# Editing a minibinder against a Bacillus WYL domain protein

The target was a WYL domain-containing protein from Bacillus, possibly just one domain of it. Its binding site lay mostly along beta strands, mixing hydrophobic and polar side chains.

Target sequence: MNTFQLQFQRLLEKDQAAEIIYLASNGELSHRVIHVKEVTPYYIRAYCNLRKTTRTFSLQNILSVFPKQAKRISPHHVAAW

Starting 76-residue minibinder: MKVYRLKKKNYNITIANSEKKKKLLFHVLKEEKGVPYLYRGEFDIDSEYSIDSLDIEKGILTLIDKNGKKIEFKLN

Computed backbone of the complex, before any changes:
């Protein structure tokens, strides 16, 4: 079972939104906020806040998954050498 | 496309590079006293970055490219 599959299953059971990094077929990376509706071994169906609709997301194209928090903290960019 | 991950103590980090699109996206999950905090962002890049180090005491994540150029993020 894919590691993210287990995470999405838990999010679905808690009715909790997720923050993801998603890789589109054209190679574009994006942050998405989603609400999981269905979990399978290969894909999820989830309401996507960006698109305002339920979409199918292939698990292999999801690169990061975290529960949506009530509070987010932006990183402080200190320096580049 | 290159993805780098680090899970250390209360941090879970994902860095995703798209050299084709010249973008870096990241998630840093920090858990304190059972409460998760998510740092997320994106930056334009001219080369791929990997994870150089995580200084847990100072809360500094350092990324490094092939030429030794570093970017630091303060997570506290």
């Amino acid at each position: 079972m894919n590691t993210f599959q287990l995470q999405f299953q838990r999010l679905l059971e808690k009715d909790q939104a997720a923050e993801i990094i998603y890789l589109a077929s054209n190679g574009e990376l994006s942050h998405r906020v989603i609400h999981v509706k269905e979990v399978t071994p290969y894909y999820i169906r989830a309401y996507c806040n960006l698109r305002k609709t339920t979409r199918t997301f292939s698990l292999q194209n999801i690169l990061s998954v975290f529960p949506k928090q009530a509070k987010r903290i932006s990183p402080h960019h200190v320096a580049a050498w | 496309m290159k993805v780098y991950r680090l899970k250390k103590k209360n941090y879970n980090i994902t860095i995703a590079n798209s050299e084709k699109k010249k973008k870096l996206l990241f998630h840093v999950l920090k858990e304190e006293k059972g409460v998760p905090y998510l740092y997320r962002g994106e930056f334009d890049i001219d080369s791929e970055y990997s994870i150089d180090s995580l200084d847990i005491e100072k809360g500094i994540l350092t990324l490094i490219d092939k030429n030794g150029k570093k970017i630091e993020f303060k997570l506290n």

All structures and outcomes here come from computed predictions, not measurements. Each design was built on and compared with the best so far, called the template. Edited residues are the binder's, and the residues they touch are the target's.

1. Glutamate went in place of Gly41, whose backbone hydrogen-bonded to His31, and tyrosine in place of Ile71, which touched His77. The modelled complex seemed more loosely bound. No reliable pose emerged, so contacts could not explain why.

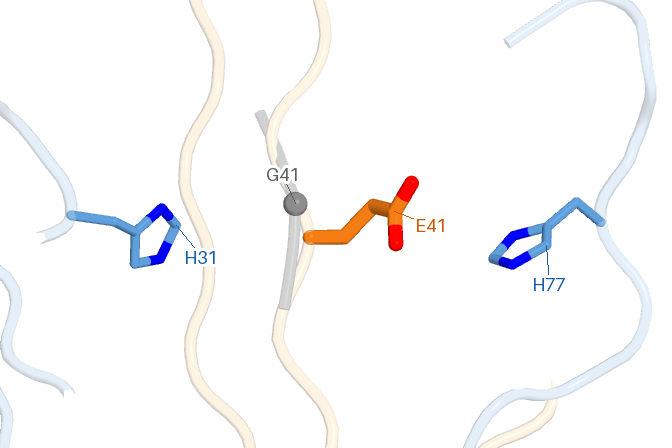
Glutamate in place of Gly41 near target His31 and His77, with the old residue gray, the new orange and the target's blue. Only one of the repeated predictions is pictured each time, with dashes for its possible hydrogen bonds; the text counts only contacts that most of the models share.

2. Methionine went in place of Val3, which touched Leu63, and alanine in place of Glu72, whose backbone paired with Val78. The change was predicted to be neutral, and the template stayed. Met3 still met Leu63, while Ala72 kept its pairing and added Ala79 and Trp81, to no evident benefit.

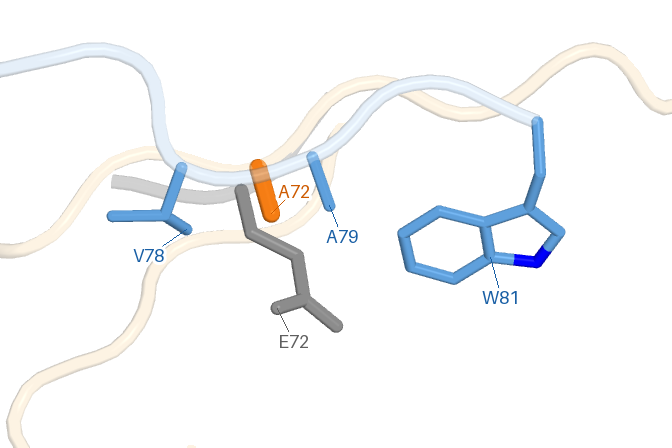
Alanine in place of Glu72, with target Val78, Ala79 and Trp81.

3. This design put tyrosine in place of Arg40, salt-bridged to Glu19; alanine in place of Gly41, hydrogen-bonded to His31; and threonine in place of Glu72, paired with Val78. Predicted binding went down. The pose was uncertain, but losing the charge opposite Glu19 may have contributed.

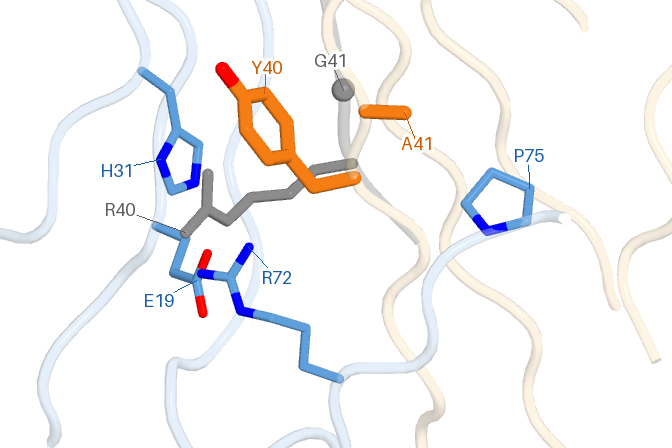
Tyrosine and alanine in place of Arg40 and Gly41, with target Glu19 and His31.

4. Tyrosine went in place of Arg5, hydrogen-bonded to the Leu63 backbone, and leucine in place of Ile71, against His77. Modelled recognition was essentially unchanged, and neither edit was kept. Tyr5 preserved the bond, while Leu71 made no lasting contact, suggesting that touching His77 mattered little.

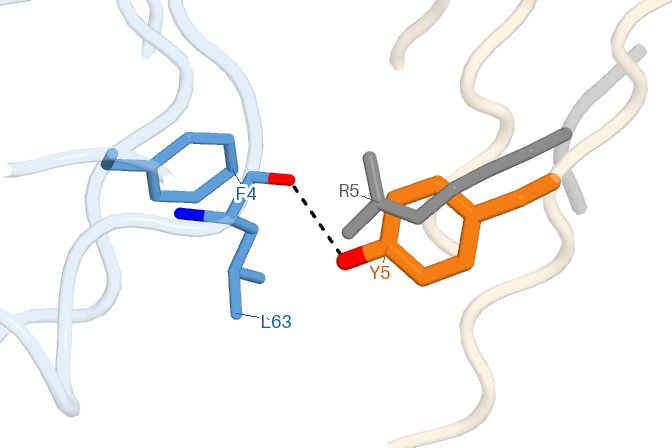
Tyrosine in place of Arg5, with target Phe4 and Leu63.

5. Tyrosine went in place of His27, which nestled among Glu19, Ile20, Ile21 and Phe66 and hydrogen-bonded to His31 and Ser64. Isoleucine went in place of Glu72, paired with Val78. The variant was predicted to bind far less strongly. It found no dependable pose, perhaps because tyrosine was too large for histidine's niche.

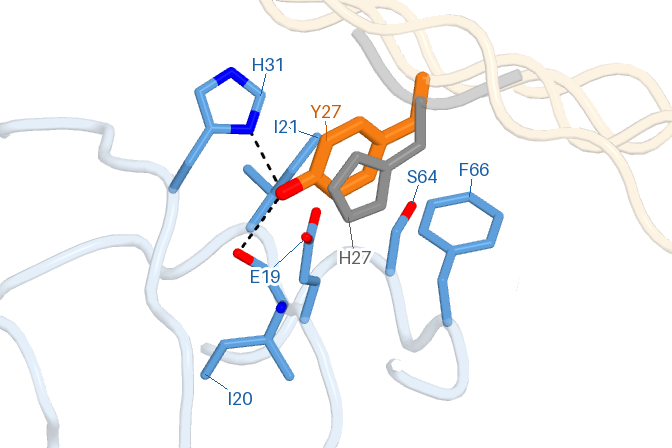
Tyrosine in place of His27, with target Ile21, His31, Ser64 and Phe66.

6. Glutamate went in place of Lys21, a loop residue against Gly27 and Glu28, and glutamine in place of Pro36, which grazed Gln69. Predicted binding rose, and this became the template. Gln36 stayed peripheral, but binder Glu21 and Lys23 hydrogen-bonded to the backbone of target Leu29, and binder Lys20 to that of Asn26. These bonds may have outweighed repulsion between Glu21 and target Glu28.

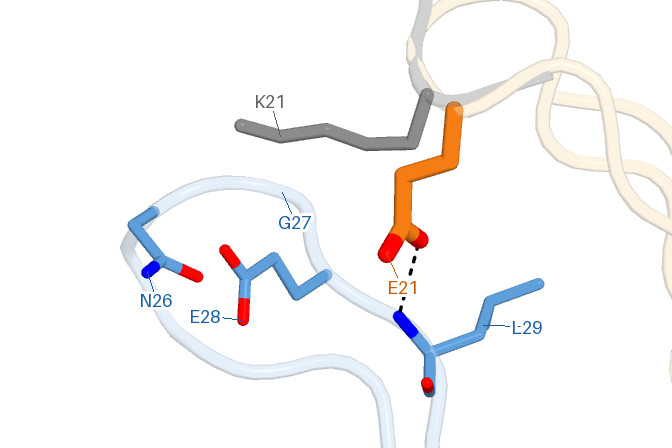
Glutamate in place of Lys21, with target Asn26 through Leu29.

7. Isoleucine went in place of Arg5 and arginine in place of Glu21, residues bonded to the target backbone at Leu63 and Leu29 respectively. The computed complex seemed more loosely bound. Both hydrogen bonds vanished, along with binder Lys23's, a plausible cause.

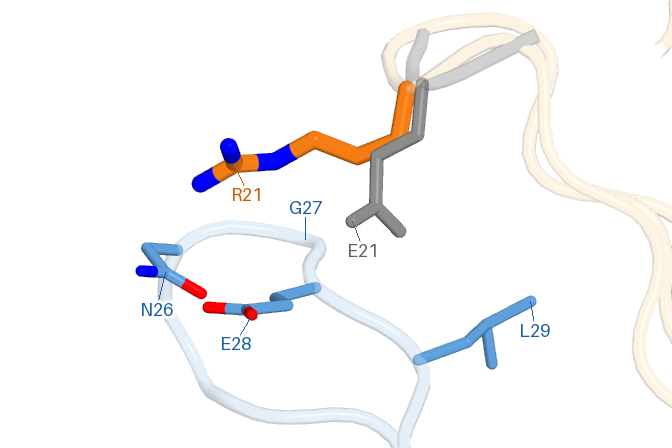
Arginine in place of Glu21, with target Glu28 and Leu29.

8. Phenylalanine went in place of Gly41, bonded to His31, and isoleucine in place of Lys74, which brushed His76. The change badly hurt predicted binding. No pose was trustworthy, though position 41 may lack room for a side chain.

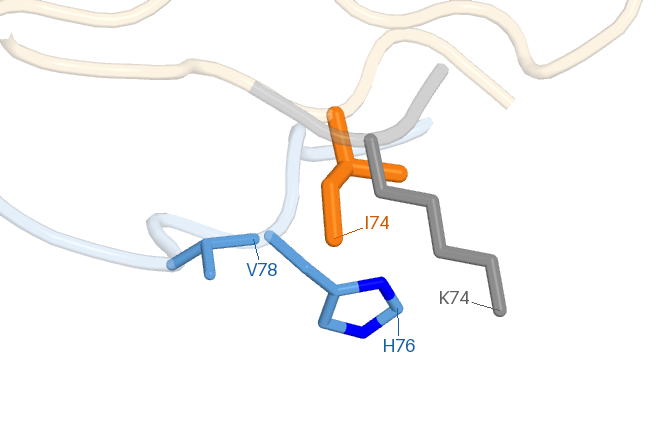
Isoleucine in place of Lys74, overlaid on the template's pose, with target His76 and Val78.

9. This design tried leucine in place of His27, hydrogen-bonded to Ser64, and arginine in place of Lys70, backbone-paired with Trp81. Expected binding went down. Leu27 kept most of the packing, but its nonpolar side chain could not bond to Ser64, and Arg70 let go of Trp81. Either loss could have mattered.

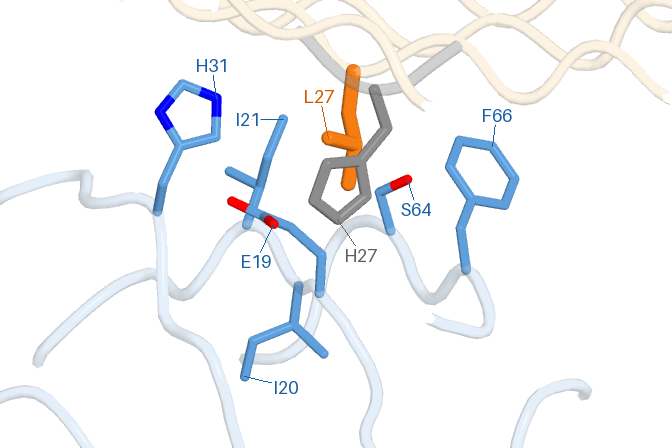
Leucine in place of His27, with target Ile21, Ser64 and Phe66.

10. Phenylalanine went in place of binder Leu29, which rested on Phe66, and leucine in place of Ile71, which skimmed Ala79 and Ala80. Predicted recognition was better, and both edits entered the template. Phe29 stayed on Phe66, and Leu71 settled against Ala80. Packing between aromatic rings may have helped, though neither edit was tested alone.

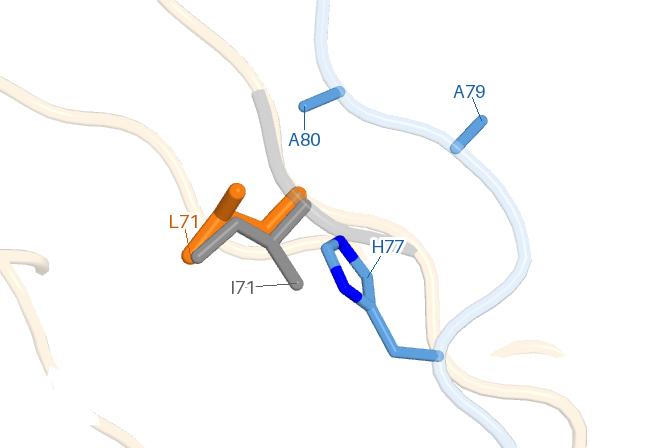
Leucine in place of Ile71, with target His77, Ala79 and Ala80.

11. Leucine went in place of Phe29, against Phe66, and glutamine in place of Glu72, backbone-paired with Val78 and Ala79. The variant was expected to bind less strongly. The leucine still reached Phe66, perhaps covering it less fully, while Gln72 traded Ala79 for Trp81.

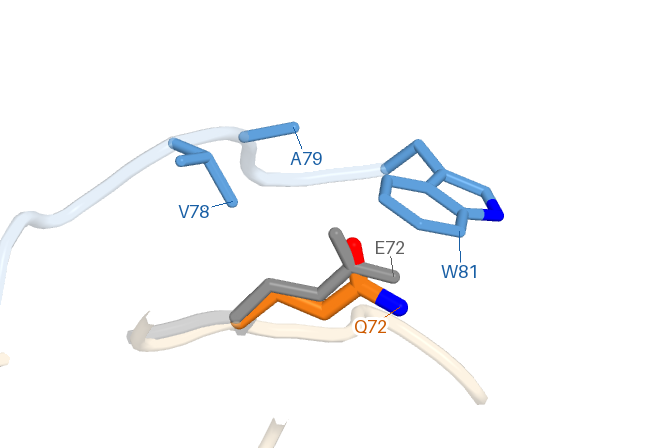
Glutamine in place of Glu72, with target Val78, Ala79 and Trp81.

12. Tyrosine went in place of Arg5, bonded to Leu63, and glutamine in place of Glu21, bonded to target Leu29. Computed binding fell. Both new residues kept those bonds, so the cost may have been indirect: binder Lys23 lost its bond to target Leu29, and binder Glu72 its pairing with Val78.

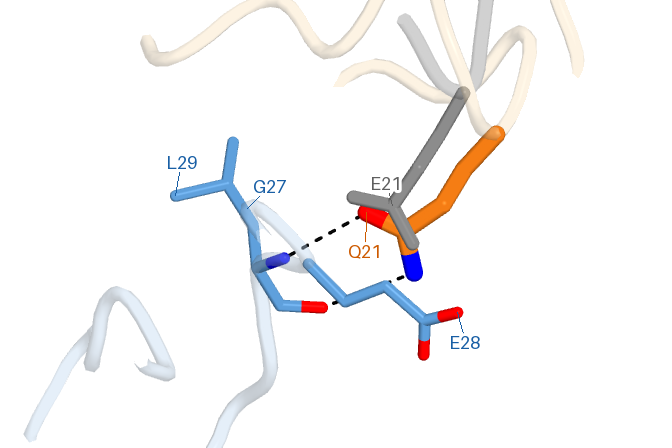
Glutamine in place of Glu21, with target Gly27, Glu28 and Leu29.

13. This design put lysine in place of Glu21, bonded to target Leu29, and leucine in place of Phe29, against Phe66. The modelled complex seemed more loosely bound. Both residues resumed their starting contacts, but the binder loop lost its hydrogen bonds to target Asn26 and Leu29, probably part of the cost.

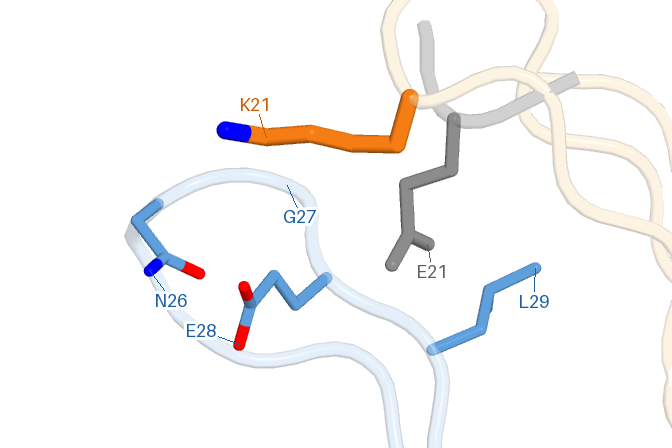
Lysine in place of Glu21, with target Asn26 through Leu29.

14. Glutamine went in place of His27, in its niche by Ser64, and leucine in place of Phe29, against Phe66. The change greatly hurt predicted binding. Gln27 hydrogen-bonded to His31 and Ser64 but no longer lay against Glu19 or Ile20. Although the leucine still touched Phe66, polar bonds apparently could not make up for removing both rings.

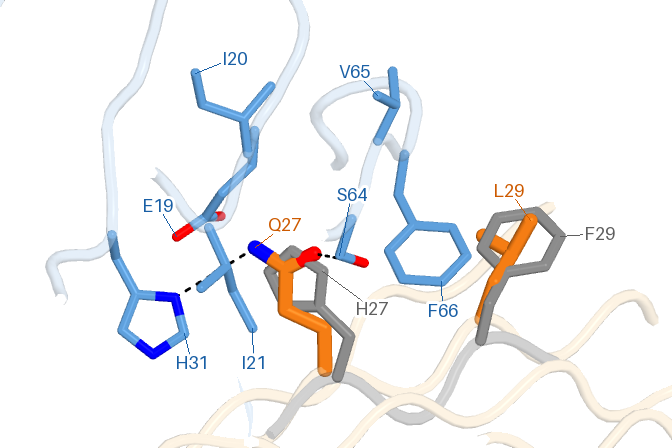
Glutamine and leucine in place of His27 and Phe29, with target His31, Ser64 and Phe66.

15. Histidine went in place of Glu21, bonded to target Leu29, and isoleucine in place of Phe26, against Pro75. Predicted binding went down sharply. The binder shifted, leaving His21 on Glu28 and Ile26 just grazing His31. Losing the Pro75 contact and the loop's hydrogen bonds may both have counted.

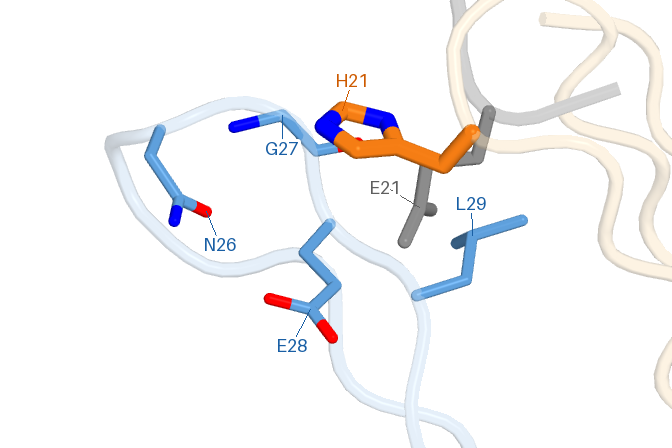
Histidine in place of Glu21, with target Asn26 through Leu29.

16. Tyrosine went in place of His27, bonded to Ser64, and glutamate in place of Lys74, backbone-paired with His76. Modelled recognition was far poorer. As in design 5, which also carried Tyr27, no credible pose appeared, again suggesting crowding there.

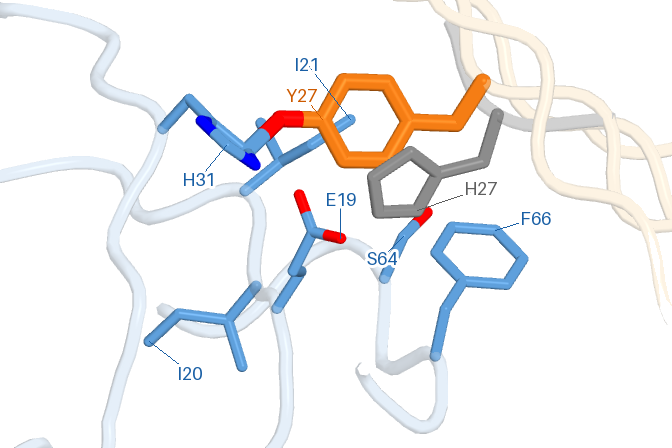
Tyrosine in place of His27, with target Glu19, Ile21, Ser64 and Phe66.

17. Glutamine went in place of Asn12, against Phe66, and valine in place of Asn17, which scarcely reached target Leu29. The variant was predicted to bind more strongly and became the template. Contacts at both positions were unchanged and did not explain the gain, though valine's preference for strands might have steadied the binder.

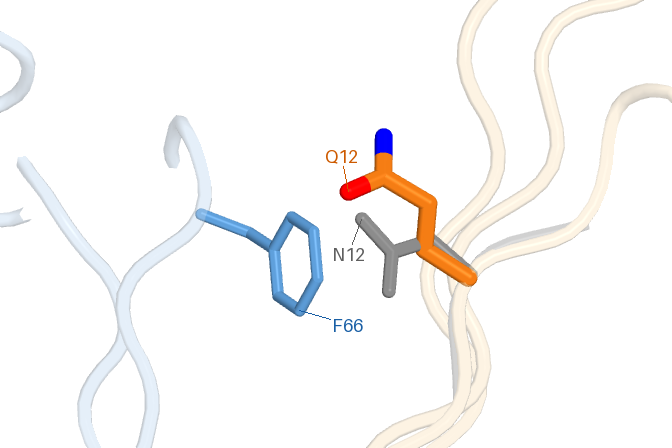
Glutamine in place of Asn12, with target Phe66.

18. This design put tyrosine in place of Ala16, against target Leu29; asparagine in place of Gln36, which brushed Pro67 and Gln69; and lysine in place of Glu42, which grazed His31. Computed binding fell steeply. Tyrosine may have overfilled alanine's space, but without a reliable pose the cause stayed open.

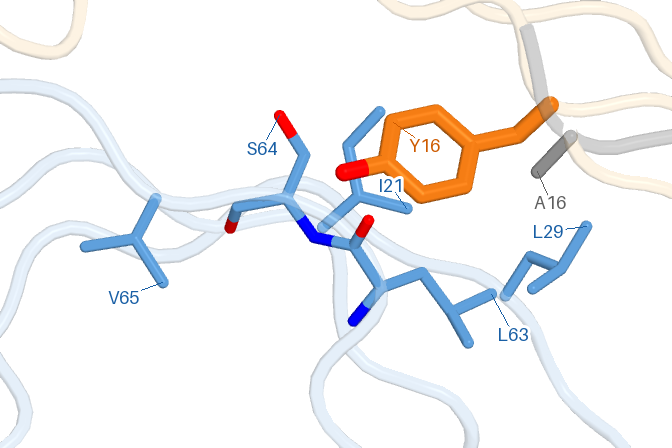
Tyrosine in place of Ala16, overlaid on the template's pose, with target Ile21, Leu29 and Leu63.

19. This design put tyrosine in place of Glu21, bonded to target Leu29; phenylalanine in place of Leu38, against Glu19 and Phe66; and glutamate in place of Lys74, paired with His76. The modelled complex seemed more tightly bound, and the edits were kept. In a shifted pose, Tyr21 lay on Gly27 and Glu28 and joined binder Lys20 in hydrogen-bonding to the Asn26 backbone. Phe38 kept leucine's partners, while Glu74 made no lasting contact. The loop's new grip or the larger side chain on Phe66 could have been responsible.

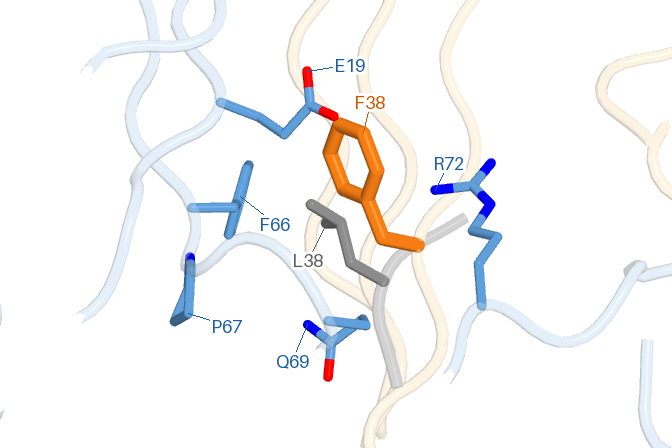
Phenylalanine in place of Leu38, with target Glu19 and Phe66.

Design 19 was the best overall, with a confidently modelled interface and far better predicted binding than the start. It carried Gln12, Val17, Tyr21, Phe29, Gln36, Phe38, Leu71 and Glu74.

Final sequence: MKVYRLKKKNYQITIAVSEKYKKLLFHVFKEEKGVQYFYRGEFDIDSEYSIDSLDIEKGILTLIDKNGKKLEFELN

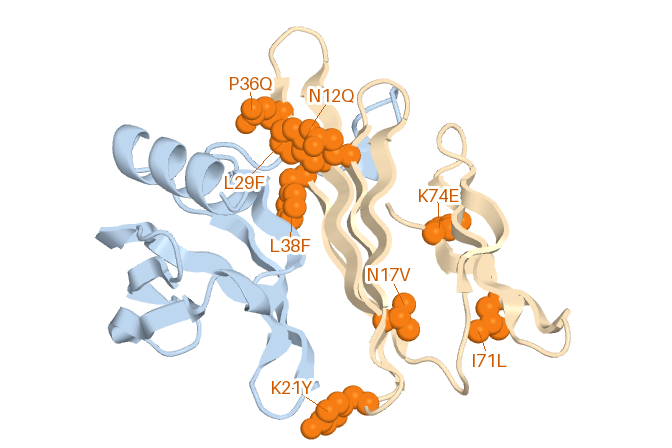
The final complex, with the target pale blue, the binder pale orange and side chains that differ from the start as orange spheres.

The predictions favored a binder sheet centred on His27, whose compact ring both packed near target Ile21 and hydrogen-bonded to Ser64. Around it, binder Phe29 and Phe38 covered target Phe66, binder Arg40 supplied a positive charge opposite Glu19, and binder Val3, Ala16 and Leu25 offered nonpolar surface to target Leu63, Leu29 and Ile21. At binder position 21, they favored glutamate or tyrosine, in a loop hydrogen-bonded to the target's backbone. Steady contacts with the target's tail were absent from the final interface and seemed dispensable.

Because edits came in groups, the cautions are inferences. The predictions argued against replacing binder His27, adding a side chain at Gly41, putting bulk at Ala16 or removing the charge of Arg40.